# Mutations at a nanobody interface with an iron transport binding protein

The starting design is a nanobody (VHH) directed at the substrate-binding protein of a bacterial iron complex transport system. Nothing described here was made or measured; all structures and outcomes are computed.

Target: MKIEKYAFGRMTVSGSTFTSDVVIFPERIRSPWWREEGHLLQLKDIEDILEYRPEALVIGTGYYGQMRVDPEVIEKLRDLNIDYYIQDSRKGMDIYNSLDTERKVGAFHLTC

Starting nanobody: EVQLVESGGGLVQAGGSLRLSCVASGIDVSELNVAWYRQPPGNERDWVATILRRNIGYADSVKGRFTVSRDNAKNTLYLQMNSLEPEDTATYYCWDVRRNIWGQGTLVTVSS

Here is the predicted structure of the unmutated complex.
Amino acid sequence: MKIEKYAFGRMTVSGSTFTSDVVIFPERIRSPWWREEGHLLQLKDIEDILEYRPEALVIGTGYYGQMRVDPEVIEKLRDLNIDYYIQDSRKGMDIYNSLDTERKVGAFHLTC
Amino acid sequence: EVQLVESGGGLVQAGGSLRLSCVASGIDVSELNVAWYRQPPGNERDWVATILRRNIGYADSVKGRFTVSRDNAKNTLYLQMNSLEPEDTATYYCWDVRRNIWGQGTLVTVSS
Repeated sequence: MKIEKYAFGRMTVSGSTFTSDVVIFPERIRSPWWREEGHLLQLKDIEDILEYRPEALVIGTGYYGQMRVDPEVIEKLRDLNIDYYIQDSRKGMDIYNSLDTERKVGAFHLTC
Repeated sequence: EVQLVESGGGLVQAGGSLRLSCVASGIDVSELNVAWYRQPPGNERDWVATILRRNIGYADSVKGRFTVSRDNAKNTLYLQMNSLEPEDTATYYCWDVRRNIWGQGTLVTVSS
């Protein structure tokens, strides 16, 4: 999977364009990605990601970086020895595309 | 405490080569996750290359011409730029991904 374009509220991944938040797995894309609190990422929002057990996880916090990440999420990722990167979604795209591991996941908030 | 300082920029003719340096202080370069960005005159910063824990990535426009590397003995990251084109003219920055720290930049001018 490669992120080809990103603008506020719109992302193109491997030829498909999404206008809702996305989770990019190696072989599938989940969209829409809904969170119970839209501006706060919690453990329950990433249960399928944790079950997959990625080698690397990129969390895109929005075009302006406004989504916060609950400290419990970070603690869990450390406990599972998952390489993680938390960046605004523009820089998150660059980091995601830089990863050459097959077992990478990107979870992207596309708006604020 | 952590600082990044770029150097090695200058004027070069098209087809030439330059090596940019990014010297780290306050942290071992072996533990850095770094991306190189460039800002062409009058434009936004564009991603150039990334050197992460286990991953190296390049923008399509520089792939095959630019190479990133680490020199742990000198606590320095390098961007080797070959086959330079006028379109490569920009201020080049190194960026610490995890700490969100930028260097001051080094200007590269490629003349025809």

Residues are numbered sequentially along each chain, not by an antibody scheme.

The nanobody lies across a target helix and the neighboring strand and loop. On the helix, its framework Tyr37 hydrogen-bonds to Asp94, while Trp47 and Thr50 rest against Ser98. In CDR2, Leu52 packs on the target's Tyr85 and Leu99, and Arg53 and Arg54 form salt bridges with its Asp83. In CDR3, Trp95 lies against the target's Gln87 and Lys91, Val97 meets Gln87 and Ile95, and Arg98 hydrogen-bonds to the backbone of Tyr84.

## CDR2 and the end of the target helix

Asn55Gly, in CDR2, is predicted to strengthen binding greatly and is carried forward. The asparagine packs on the target's Leu99 and Asp100 and hydrogen-bonds to the Asp100 backbone, whereas glycine only grazes this region. Its neighbors, however, gain backbone-to-backbone hydrogen bonds: Arg54 with target Asp100, and Ile56 with target Ser98. Removing the side chain probably lets the two main chains pair, outweighing a lost salt bridge between binder Asp60 and target Lys2.

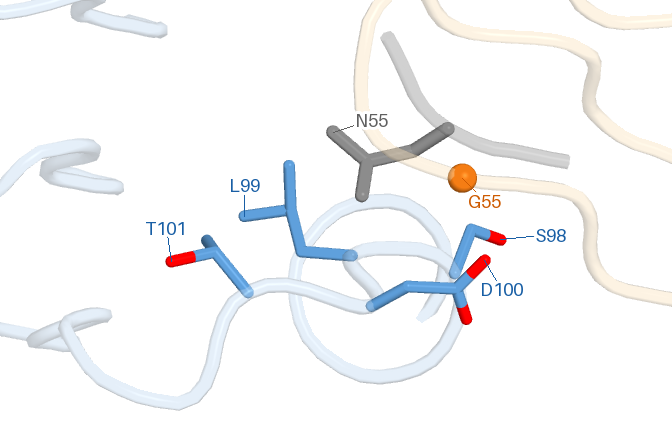
Asn55Gly near target Ser98, Leu99, Asp100 and Thr101, with the old side chain in gray, the new one in orange and target residues in blue. The close-ups each come from a single predicted structure, whose polar contacts are dashed; some don't hold up in repeat predictions, and the text doesn't count them.

Gly57Ser, also in CDR2, ranks far lower than the best design so far. Serine presses on target Ser98, which glycine only brushes, and the backbone bond from binder Ile56 to Ser98 disappears. Even a small side chain seems to push the chains apart.

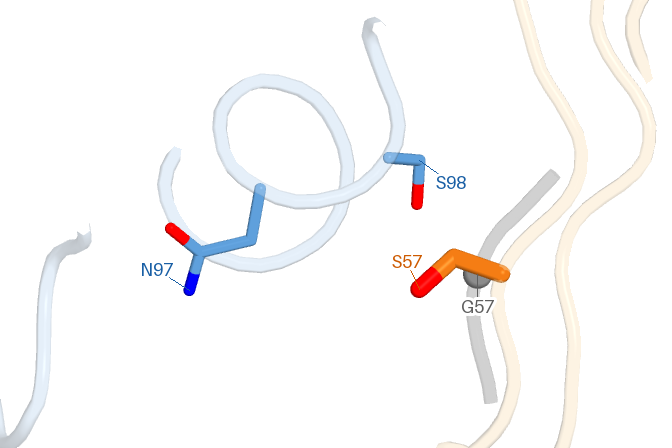
Gly57Ser beside target Asn97 and Ser98.

Asn33Ile + Thr50Val + Arg54Lys is expected to be a much weaker binder. Ile33, in CDR1, still packs on target Tyr85, but Val50 loses threonine's contact with Ser98. Lys54 keeps arginine's salt bridge to target Glu55 while giving up the one to Asp83, and the Ile56 backbone bond is lost too. The cost cannot be assigned to any one mutation.

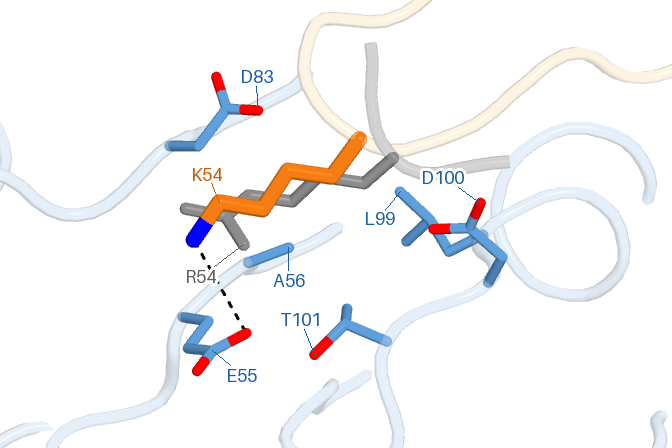
Arg54Lys among target Glu55, Ala56, Asp83, Leu99, Asp100 and Thr101.

Gly55Val is predicted to be very harmful. The model finds no reliable placement for this mutant, so its contacts cannot be read. A branched side chain plausibly obstructs the close approach that glycine allows to target Ser98 and Asp100.

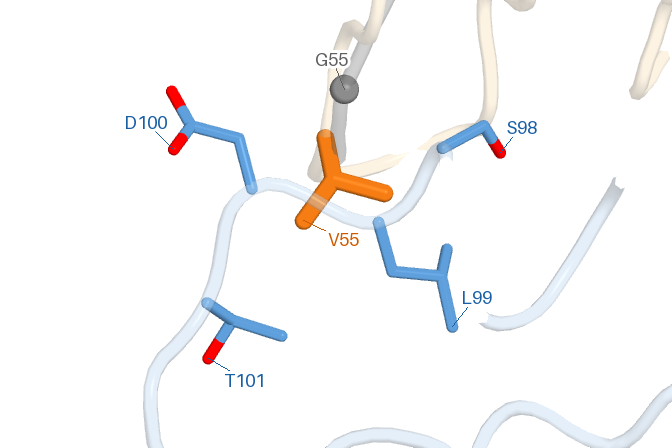
Gly55Val near target Ser98, Leu99, Asp100 and Thr101.

## Around target Tyr85 and the adjoining helix

Asn33Val, in CDR1, is predicted to weaken binding. Valine packs on target Tyr85 as asparagine does, and a salt bridge to target Asp83 passes from binder Arg53 to Arg98. These contacts say little about the decline, though a nonpolar group may be a poor neighbor for the tyrosine hydroxyl.

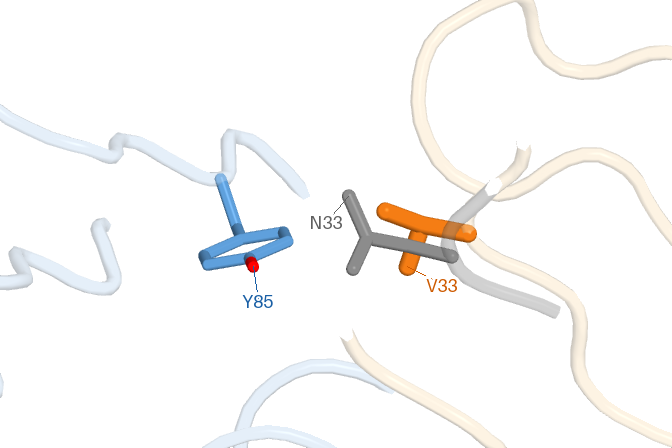
Asn33Val beside target Tyr85.

Asn33Asp ranks higher and joins Gly55 in the best design so far. Aspartate keeps the packing on target Tyr85 and adds a hydrogen bond to it, suggesting that a short carboxylate suits this spot. Binder Arg98 also bonds to Tyr85 and replaces Arg53 as a partner of Asp83. That exchange occurs with valine too, so it is unlikely to explain the gain.

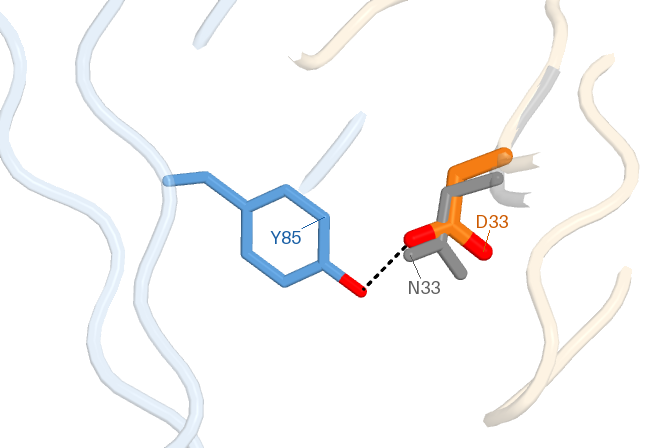
Asn33Asp beside target Tyr85.

With Gly55Asn + Arg98His + Asn100Ser, the complex is predicted to be destabilized. Asn55 regains its contacts with target Leu99 and Asp100, and in CDR3 Ser100 hydrogen-bonds to Gln87. His98 retains packing on Tyr85 but none of arginine's polar contacts, and binder Asp33 loses its bond to Tyr85. The earlier results make position 55 a suspect, although this mutant does not isolate it.

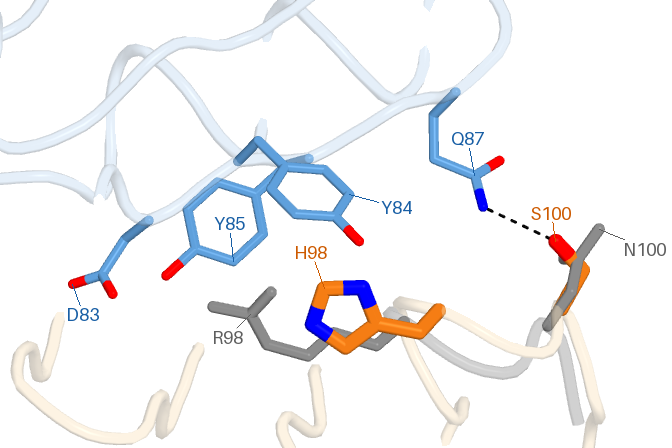
Arg98His + Asn100Ser along target Asp83, Tyr84, Tyr85 and Gln87.

Ile56Lys, in CDR2, is predicted to be harmless but no improvement, so isoleucine stays. Either residue bonds to target Ser98 through its backbone, which may be why the side chain matters little. Binder Arg53 recovers its salt bridge to Asp83 without evident benefit.

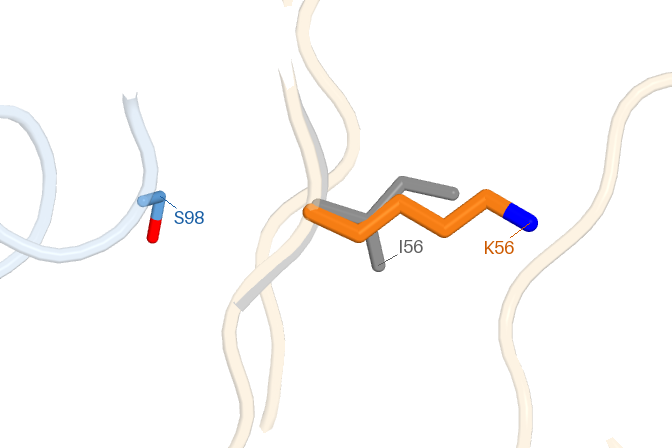
Ile56Lys beside target Ser98.

Asp33Glu + Leu52Phe + Asn100Arg ranks far lower. Glu33 preserves the hydrogen bond to target Tyr85, Phe52 extends leucine's packing to Ile95, and Arg100 reaches the backbone of Ile86. Meanwhile binder Arg54 loses its salt bridge to Glu55 and its packing on Asp83 and Leu99. The larger side chains may together displace CDR2, despite the contacts they add.

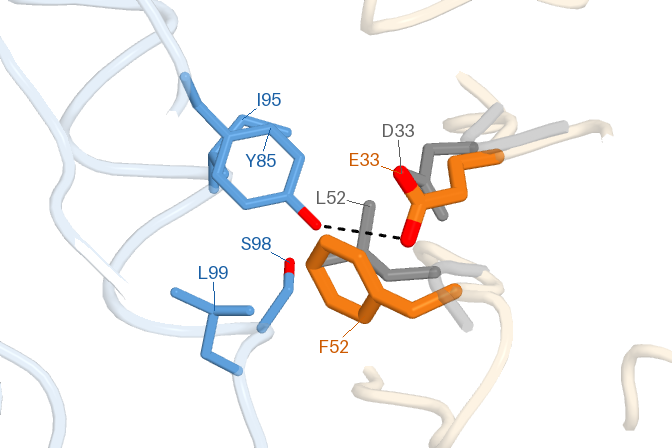
Leu52Phe + Asp33Glu against target Tyr85, Ile95, Ser98 and Leu99.

Arg98His alone leaves the ranking essentially unchanged and is not kept. Histidine still packs on target Tyr85, but arginine's bonds to Asp83, Tyr84 and Tyr85 vanish, as does the bond from binder Asp33 to Tyr85. These polar contacts appear dispensable, so aspartate's advantage at position 33 probably involves more than that hydrogen bond.

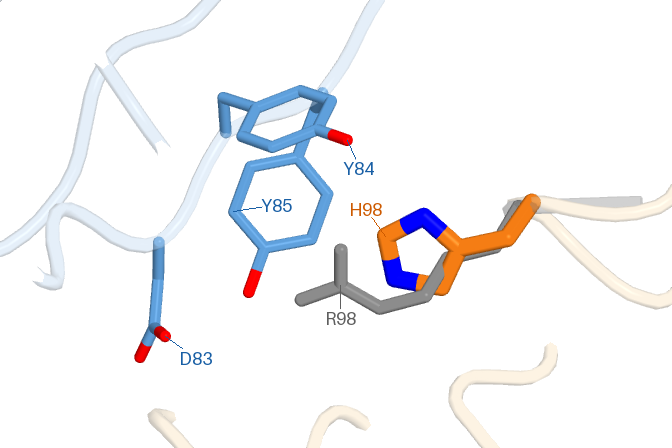
Arg98His beside target Asp83, Tyr84 and Tyr85.

## CDR2 against target Ser98

Gly57Trp is predicted to destabilize the complex severely, and no dependable binding arrangement emerges. Glycine sits just within reach of target Ser98. Together with the serine mutant, this suggests that there is no room for a side chain here.

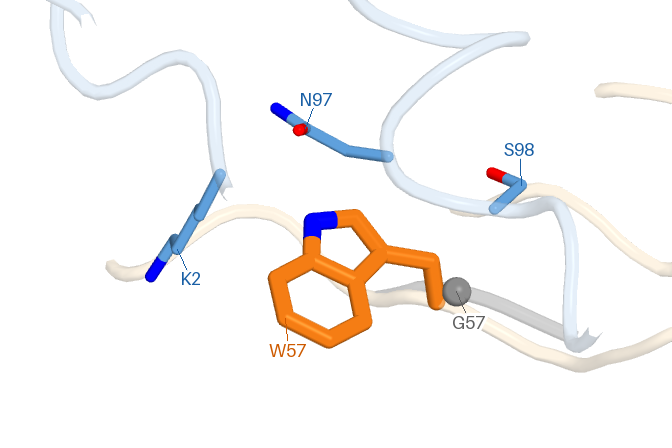
Gly57Trp near target Lys2, Asn97 and Ser98.

Ile56Val ranks level with the best design so far, which stays as it is. The backbone bond to target Ser98 persists, as it does with lysine, again pointing to the main chain as the working part of this residue.

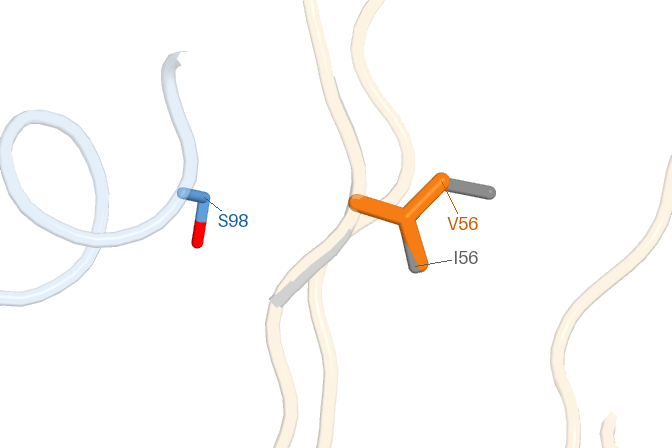
Ile56Val beside target Ser98.

Gly55Ala is predicted to weaken binding sharply. The added methyl group packs on target Leu99, but binder Leu52 loses its contacts with Ser98 and Leu99, and Asp33 its bond to Tyr85. Alanine, valine and asparagine all fare much worse than glycine, suggesting that the turn needs glycine's small size or its freedom of backbone conformation.

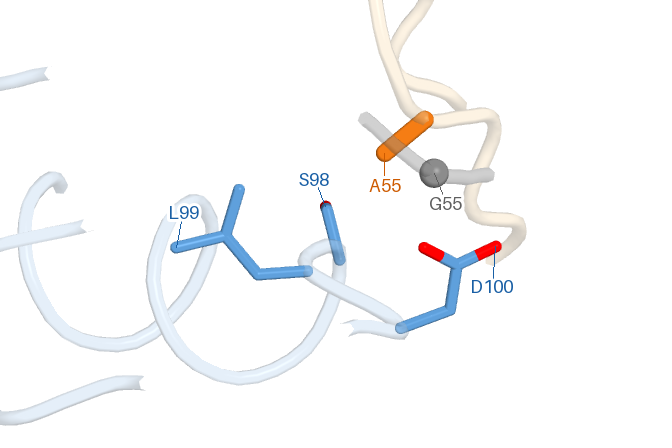
Gly55Ala near target Ser98, Leu99 and Asp100.

## CDR3 and its neighbors along the target strand

Asn100Thr, in CDR3, is predicted to be neutral and is not adopted. Threonine turns a glancing contact with target Gln87 into a hydrogen bond. At the edge of the interface, such a bond may do little more than replace one to water.

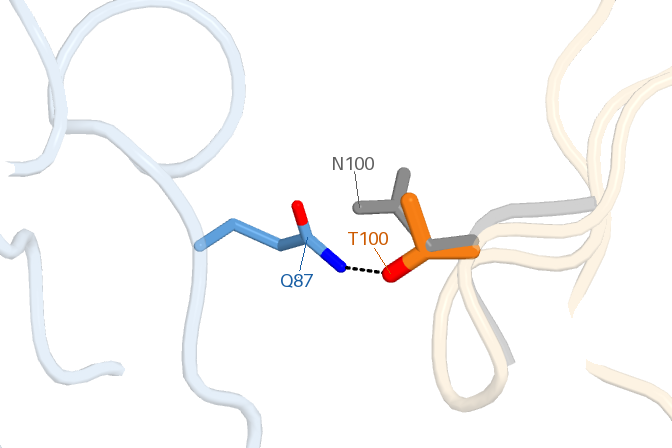
Asn100Thr beside target Gln87.

Val29Ala + Val97Thr + Asn100Ser is expected to be a stronger binder, and all three mutations are carried forward. Position 29, in CDR1, has no persistent target contact with either residue. Thr97 keeps valine's packing on target Tyr85 and Ile95 and its backbone bond to Gln87, which Ser100 only skims. Elsewhere, binder Trp95 gains packing on Ile95 and Arg53 again pairs with Asp83, while Arg54 and Arg98 shed some contacts. Neither the cause nor the responsible mutation is clear.

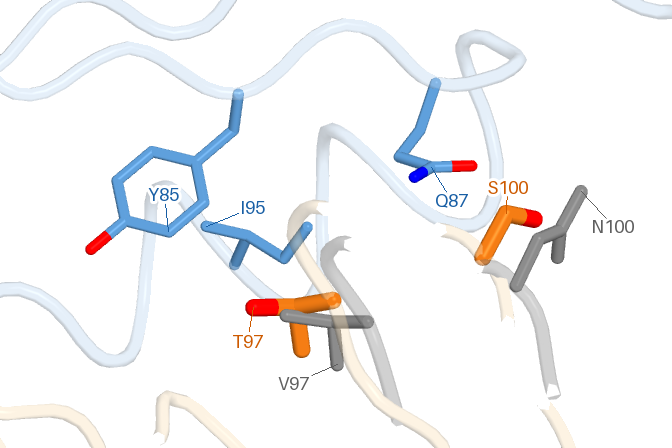
Val97Thr + Asn100Ser near target Tyr85, Gln87 and Ile95.

Asp33Thr, in CDR1, is predicted to be harmful. Threonine makes only faint contact with target Tyr85, losing both the packing and the hydrogen bond of aspartate. Like valine, it is uncharged and branches close to the backbone, and either feature may suit this site poorly.

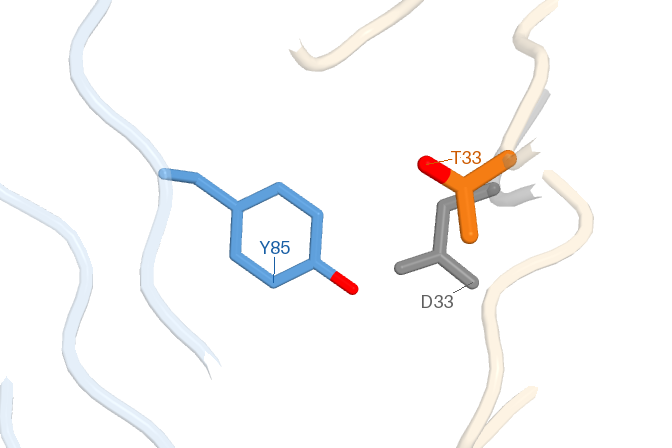
Asp33Thr beside target Tyr85.

Arg98Lys ranks about the same, and arginine is retained. Lysine keeps the bond to the target's Tyr84 backbone and the packing on Tyr85, and adds a salt bridge to Asp83. Binder Asp33 now lies close to that same acid, and repulsion may offset the new pairing.

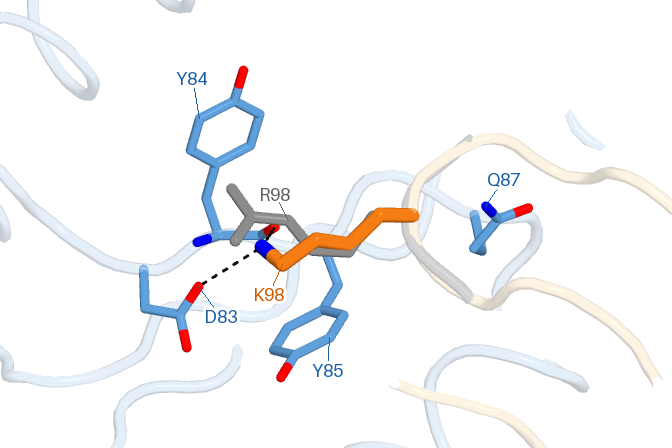
Arg98Lys along target Asp83, Tyr84, Tyr85 and Gln87.

Leu52Met + Arg54Trp + Ser100Thr is expected to be a far weaker binder. Met52 spreads onto target Tyr85 and Ile95, and Thr100 bonds to Gln87. Trp54 packs broadly on the target's Glu55, Ala56, Leu99 and Thr101 and hydrogen-bonds to Asp83, but cannot replace arginine's salt bridges. The Ile56 backbone bond also goes. Lost charge pairing and crowding in CDR2 are plausible causes that this mutant cannot separate.

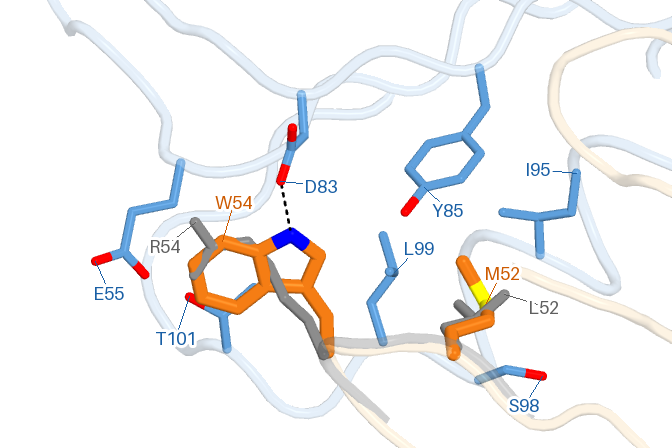
Arg54Trp + Leu52Met among target Glu55, Asp83, Tyr85, Ile95, Ser98, Leu99 and Thr101.

Ser100Leu ranks lower than the best design so far. Leucine only brushes target Ile86 and Gln87, and binder Trp95 loses its packing on Ile95. The hydrophobic side chain probably remains exposed where a small polar one is more comfortable.

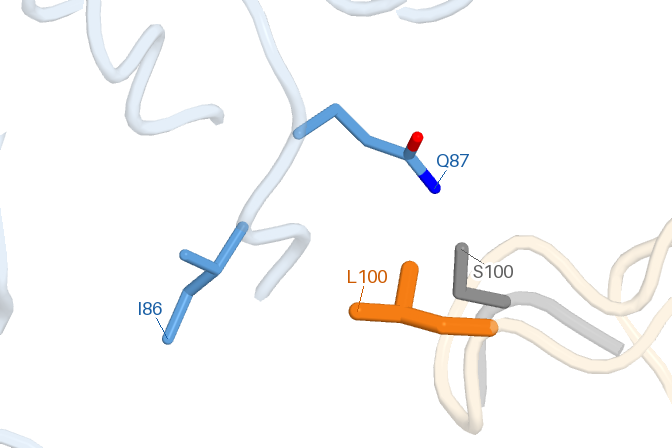
Ser100Leu beside target Ile86 and Gln87.

## The resulting interface

The best design overall carries Val29Ala + Asn33Asp + Asn55Gly + Val97Thr + Asn100Ser. It ranks far higher than the starting nanobody, and its interface is predicted with confidence.

Final nanobody: EVQLVESGGGLVQAGGSLRLSCVASGIDASELDVAWYRQPPGNERDWVATILRRGIGYADSVKGRFTVSRDNAKNTLYLQMNSLEPEDTATYYCWDTRRSIWGQGTLVTVSS

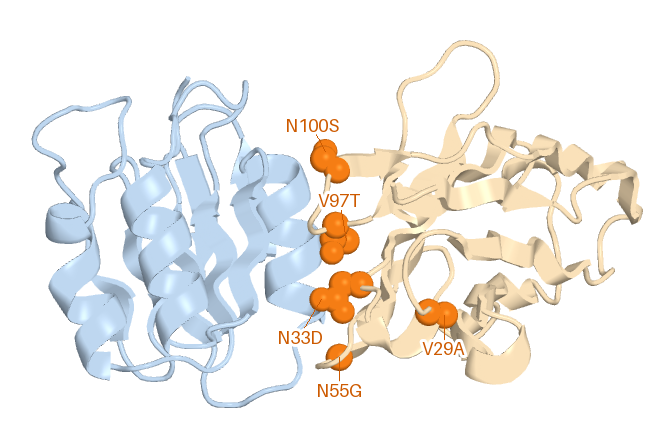
The whole final complex, with the target in pale blue, the binder in pale orange and side chains that differ from the start as orange spheres.

Above all, the predictions favor a CDR2 whose backbone can pair with the target's Ser98 and Asp100. That calls for glycine at binder positions 55 and 57, while position 56 accepts isoleucine, valine or lysine. Aspartate is the preferred residue at binder position 33, facing target Tyr85. Arg54, between the target acids Glu55 and Asp83, and Leu52, against Ser98 and Leu99, look worth keeping, although their replacements appear only in combined mutants.

The binder's Tyr37, Trp47, Trp95 and Trp102 supply aromatic contacts along the target helix, but their alternatives are untested. In CDR3, Thr97 meets target Tyr85, Gln87 and Ile95, position 98 tolerates arginine, lysine or histidine, and position 100 suits a small polar residue.

The predictions argue against side chains at binder positions 55 and 57, valine or threonine at 33, and leucine at 100. They also caution against adding bulk merely to gain contacts, since mutants with broader packing from CDR2 can rank far lower.